# Side-chain swaps in a minibinder for a DUF3888 protein

How can a small helical protein grip a surface where aromatic and aliphatic groups sit beside charged ones? Nonpolar side chains need a close fit to shed their water, while charges need partners at a suitable distance. The target here, a DUF3888 domain-containing protein from Solitalea canadensis, poses this problem along a loop and the short helix that follows it. All structures and outcomes below come from computer modelling and have not been verified by measurement.

Target sequence: MKSRKYGFILVVILIFCLNYKDCFSQTMDSVRVYAVHMNILYRWSLTKALIPGAVEPIVLTDSNRLNKLYSSIIDSVRTGKGKKIKSNYPFDLRLYFEFFENGMVTKEIGFTAQNEMFVNRCLYPYDKQKLKCLDEYIPDLTVTLGVK

Starting binder, 65 residues: PDFDAMTKDELVAFVESGADPPLARDGLLAYYRRYGSETPEYRKLLRRFFRIARKLNPDFARRLP

In the starting model, the binder's second and third helices lie against the target from W44 to A54, and its tail pairs with the target backbone at N39, L41 and R43. Each step makes one swap in the binder and compares it with the parent sequence, the best design up to that point.

## 1. L46V

With L46V in the third helix, the modelled interaction gets stronger. Valine touches the same target residues as leucine did: L50, P52 and G53. Nearby, binder R47 reaches target G53 and E56, and binder F50 meets target Y42, though binder N57 slips away from target R43. The shorter side chain may let the helix settle closer. V46 joins the parent sequence.

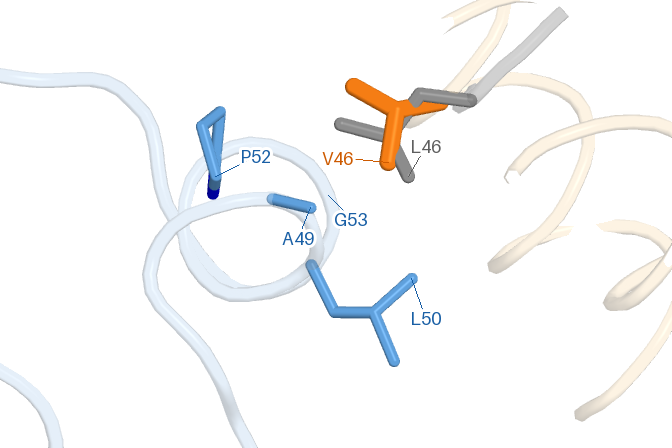
L46V beside target A49, L50, P52 and G53, with the old side chain in gray, the new one in orange and target residues in blue. In every panel, a dashed line is a polar contact in that particular model; the description keeps to bonds found in a majority of the models.

## 2. N57D

The N57D variant is expected to be a stronger binder. Asparagine, in the loop after the third helix, only grazes target R43, whereas aspartate forms a salt bridge with it. The two are nearly the same shape, so the added charge is the likely source of the gain, which comes even as binder P21 loses touch with target W44. D57 is carried forward.

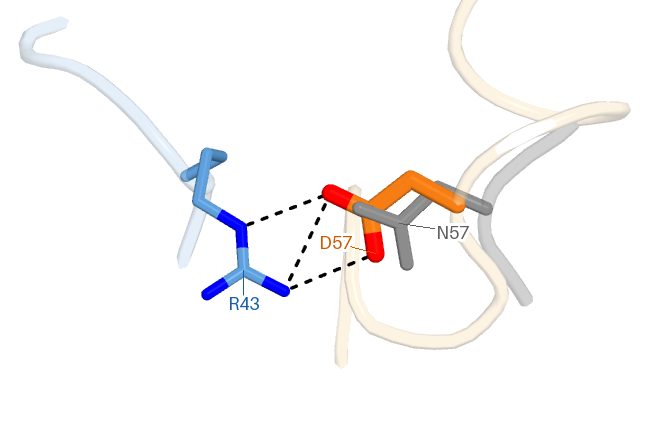
N57D with target R43.

## 3. E38Q

E38Q leaves the modelled interaction about as strong as before. This loop glutamate forms a salt bridge with target R32 but also sits near the negative charge of target E98. Neutral glutamine hydrogen-bonds to both and rests against target F100, while binder F60 loses contact with target Y42. Giving up an attraction along with a repulsion may be an even trade. The parent sequence keeps E38.

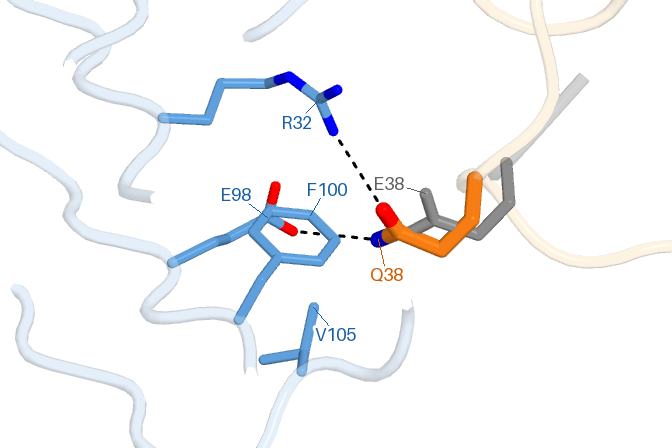
E38Q among target R32, E98, F100 and V105.

## 4. P22D

Swapping in aspartate, P22D, makes the modelled interaction stronger. Proline in the second helix simply lies against target W44. Aspartate hydrogen-bonds to that tryptophan and forms a salt bridge with target R43, so one small polar group engages both neighbors. Binder P21 now lies against R43 and W44 too, and binder R25 gains contact with target L50. The parent sequence now carries V46, D57 and D22.

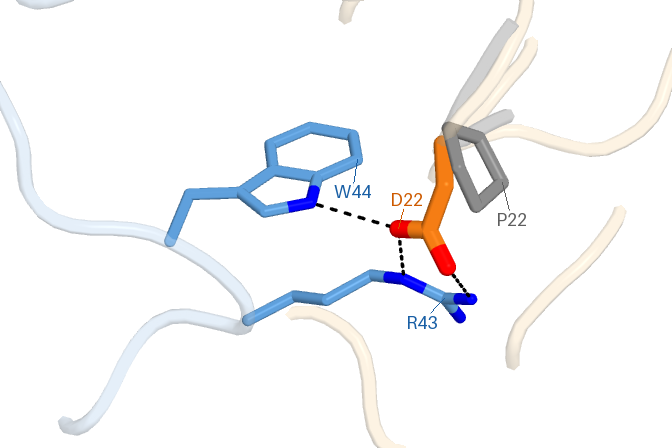
P22D with target R43 and W44.

## 5. F60L

F60L is expected to bind about as well as the parent sequence. Leucine in the tail keeps the backbone hydrogen bond to target R43 and the packing against R43 and W44, but no longer reaches target Y42. Elsewhere, binder F50 also leaves target Y42, while the binder's R43 gains a hydrogen bond to target Y34. The aromatic ring seems dispensable at position 60, but with no gain, F60 stays.

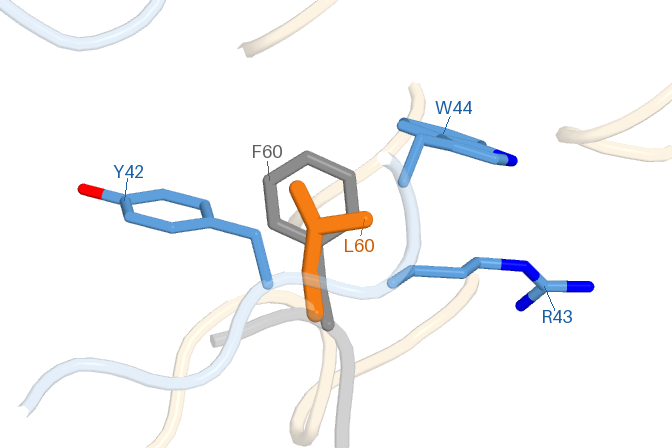
F60L against target Y42, R43 and W44.

## 6. E38L

The modelled interaction holds steady with E38L. In the current parent sequence, the glutamate's only notable feature is its closeness to the like charge of target E98. Leucine removes that charge but merely brushes target E98 and V105, probably burying too little surface to matter, and binder F50 loses contact with target Y42. The swap is not kept.

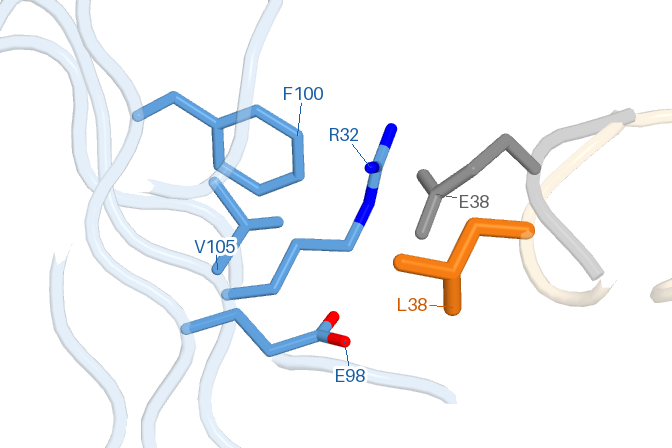
E38L near target R32, E98, F100 and V105.

## 7. R25G

R25G is expected to be a much weaker binder. Arginine extends from the second helix across target W44 and L50, while glycine hardly reaches W44. The loss spreads: binder P21 leaves target R43 and W44, and binder D22 loses its hydrogen bond to W44. New contacts from binder L29 and R54 do not compensate. The long side chain probably supports this whole patch, and glycine may also loosen the helix. R25 is retained.

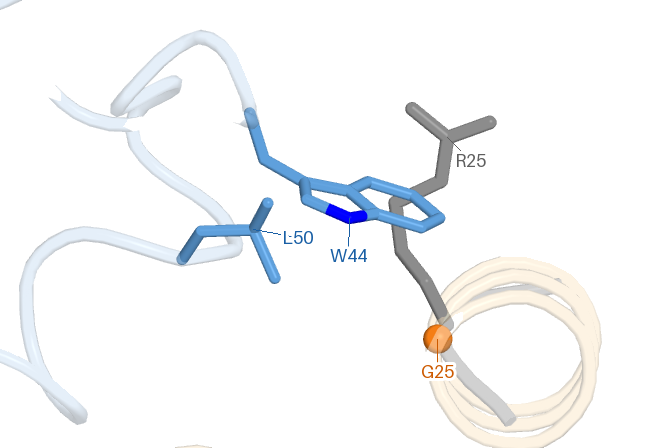
R25G with target W44 and L50.

## 8. E38R

Reversing a charge with E38R makes no appreciable difference to the modelled interaction. Where glutamate faces a like charge, arginine forms salt bridges with target E98 and E108 and lies against V105. These attractive-looking contacts bring no benefit, perhaps because ion pairs on a flexible loop compete with water. The parent sequence is unchanged.

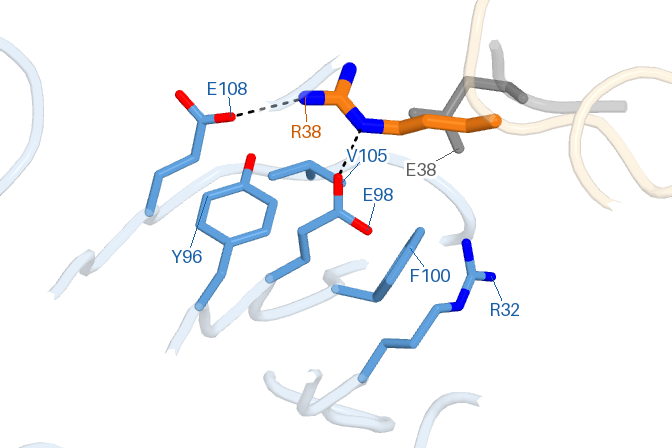
E38R among target R32, Y96, E98, F100, V105 and E108.

## 9. P21M

P21M is expected to be neither a stronger nor a weaker binder. Methionine in the second helix packs against target R43 and W44 just as proline does. Its extra length finds no new partner, which suggests that a compact nonpolar side chain already covers the available surface. P21 remains.

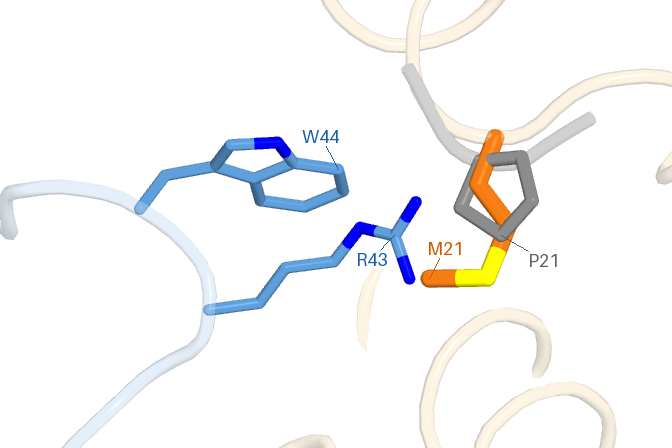
P21M beside target R43 and W44.

## 10. F50L

With F50L, the modelled interaction gets far weaker. The phenylalanine projects from the third helix into a patch formed by target Y42, L46, L50, G53 and A54. With leucine, the model cannot place the binder reliably, so there are no new contacts to interpret. A broad, flat ring probably fills this space in a way that a smaller, branched group cannot. The parent sequence keeps F50.

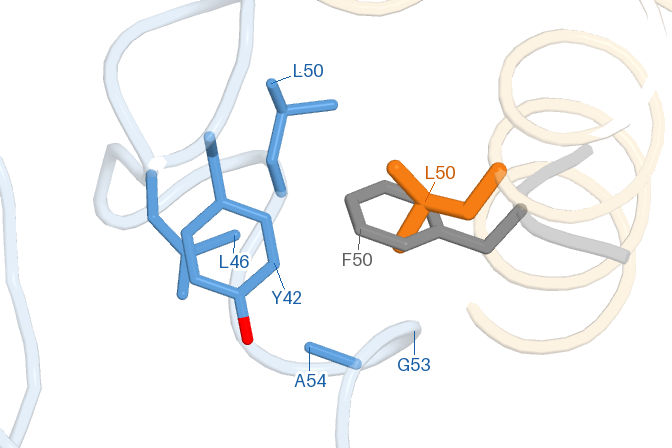
F50L with target Y42, L46, L50, G53 and A54.

## 11. F50I

F50I is expected to be a weaker binder. Of the patch that phenylalanine covers, isoleucine touches only target G53. Binder F49 and A53 pick up contacts with target L50 and W44, respectively, but binder R47 loses its packing on target V55 and E56. Together with the leucine result, this suggests that nonpolar character is not enough without the ring's size and shape. The swap is discarded.

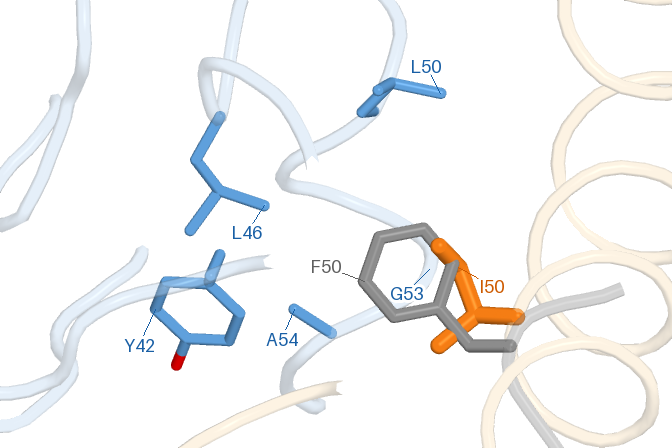
F50I with target Y42, L46, L50, G53 and A54.

## 12. D22V

The modelled interaction gets weaker with D22V. Valine can form neither the salt bridge to target R43 nor the hydrogen bond to target W44, and it scarcely contacts the tryptophan. Binder P21 loses its packing on both, and binder R47 leaves target V55. As with the original proline, a nonpolar group seems to leave useful polar partners unanswered. D22 stays.

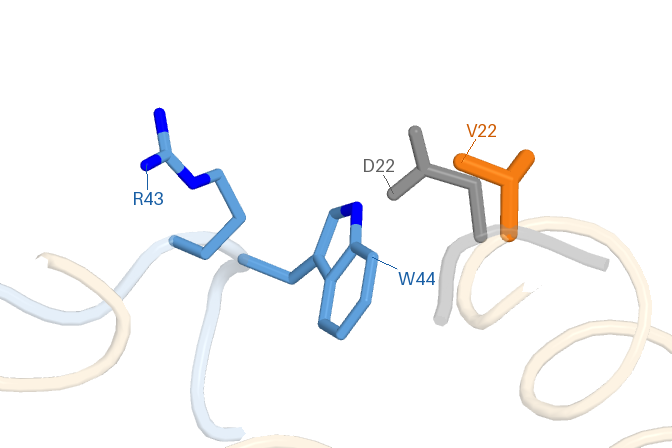
D22V with target R43 and W44.

## 13. R47K

For R47K, expected binding is essentially unchanged. Arginine in the third helix packs along target G53, V55 and E56 and forms a salt bridge with E56. Lysine keeps only the salt bridge, so the packing appears to add little. The charge may matter, but both residues are positive and the swap does not test it. R47 is kept.

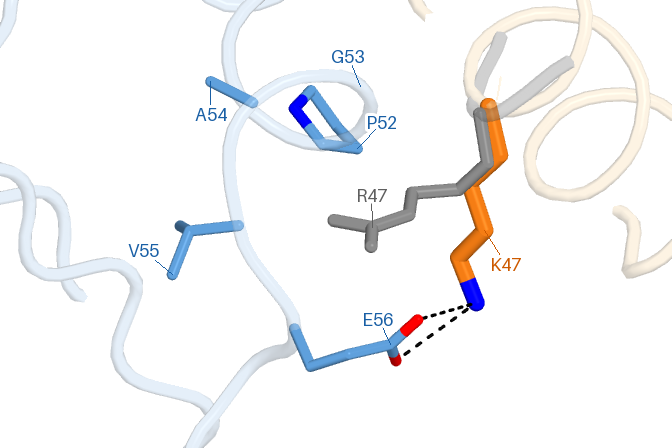
R47K beside target P52, G53, A54, V55 and E56.

## 14. L64A

Trimming the tail with L64A leaves the modelled interaction at much the same strength. Alanine preserves the backbone hydrogen bond to target N39 and still touches target L41, losing only the packing on N39. Binder R62 also comes to rest on L41. Main-chain pairing plausibly matters more here than side-chain bulk. The parent sequence retains L64.

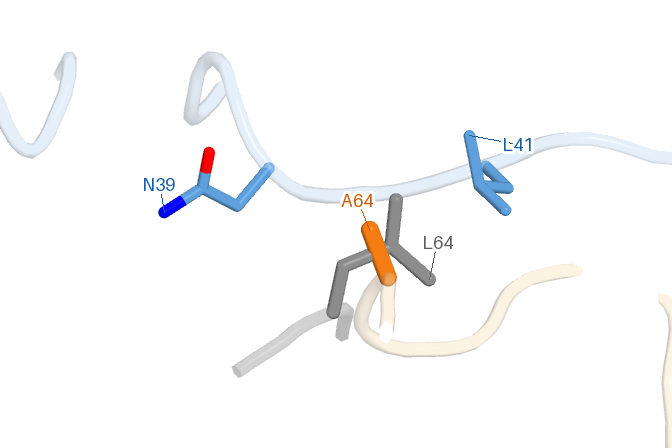
L64A with target N39 and L41.

## 15. R25S

R25S makes the modelled interaction much weaker. Serine still touches target W44 but falls short of target L50. Binder P21 leaves target R43, and binder R47 exchanges its packing on target G53 and V55 for a hydrogen bond to the backbone of target P52. Since serine and glycine both fare badly, the loss of arginine's reach is a better shared explanation than glycine's flexibility. R25 stays in place.

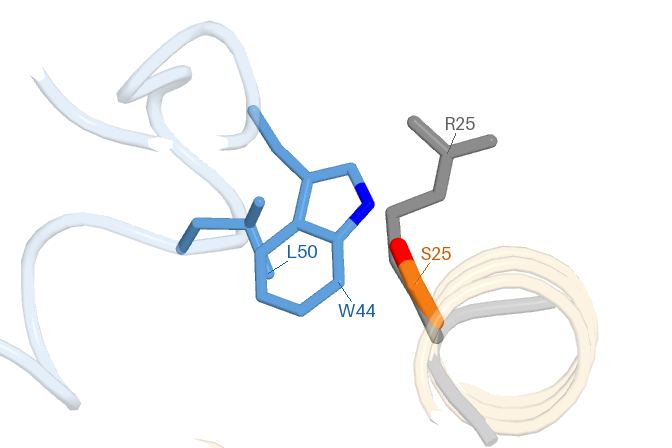
R25S with target W44 and L50.

## 16. E38G

E38G is expected to bind on a par with the parent sequence. Glycine removes the like charge near target E98 and makes no lasting contact with the target. Glutamate, glutamine, leucine, arginine and glycine all perform similarly, so this loop position appears to contribute little. E38 is left as it is.

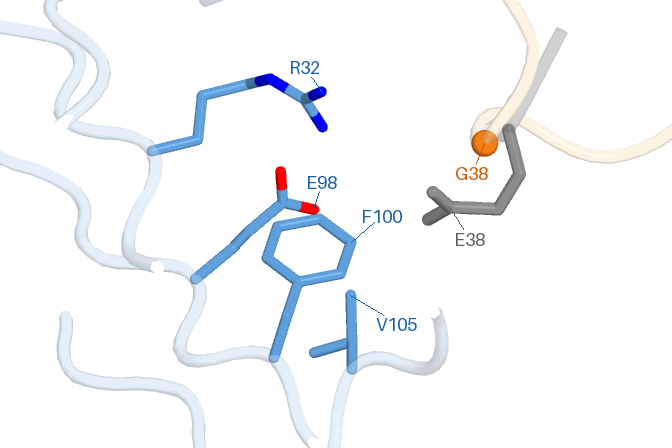
E38G near target R32, E98, F100 and V105.

## 17. R63N

After R63N, the modelled interaction is about the same. Arginine in the binder's short strand lies against target H37, while asparagine only skims target N39 and I40. The H37 contact seems expendable, consistent with a tail held mainly through its backbone. The swap is not carried forward.

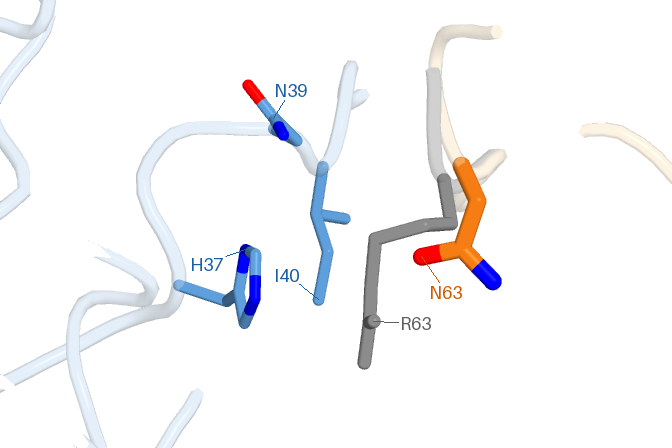
R63N near target H37, N39 and I40.

## 18. D22E

The D22E variant is expected to be a weaker binder. Glutamate keeps the salt bridge to target R43 and the hydrogen bond to target W44, and adds packing on W44, so its own contacts do not explain the drop. The losses lie elsewhere: binder P21 leaves target R43, binder R25 leaves target L50, and binder R47 leaves target V55. Accommodating the extra methylene may shift the binder slightly. The parent sequence keeps D22.

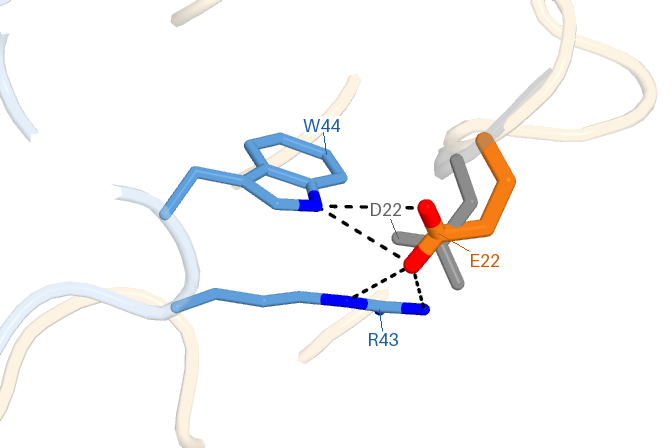
D22E with target R43 and W44.

## The resulting design

The best design carries L46V, N57D and P22D. It is expected to be a much stronger binder than the starting sequence, and its interface is predicted with confidence.

Final binder: PDFDAMTKDELVAFVESGADPDLARDGLLAYYRRYGSETPEYRKLVRRFFRIARKLDPDFARRLP

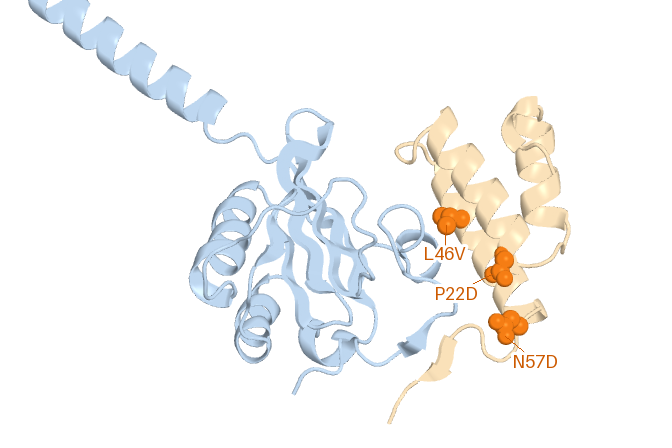
The whole final complex, with the target in pale blue, the binder in pale orange and the side chains that differ from the start as orange spheres.

## What this target wants from a binder

The predictions favor an interface carried by binder positions 50 and 25. Position 50 calls for phenylalanine, whose ring spans target Y42, L46, L50, G53 and A54. Position 25 calls for a long side chain across target W44 and L50, although these swaps do not separate arginine's length from its charge. Beside the phenylalanine, compact valine is preferred to leucine at binder position 46.

Around target R43, the predictions favor aspartates at binder positions 22 and 57. At 22, length appears to matter as well as charge: aspartate engages both R43 and W44 with the neighboring packing intact.

The model is more permissive elsewhere. The binder's tail keeps its backbone pairing with smaller side chains at 60 or 64, position 63 tolerates asparagine, 21 accepts methionine, and 47 accepts lysine opposite target E56. Position 38 is indifferent to every residue tried, even one that adds salt bridges.

The swaps to avoid, on these predictions, are leucine or isoleucine at binder position 50, very small residues at 25, and either a nonpolar side chain or the longer glutamate at 22.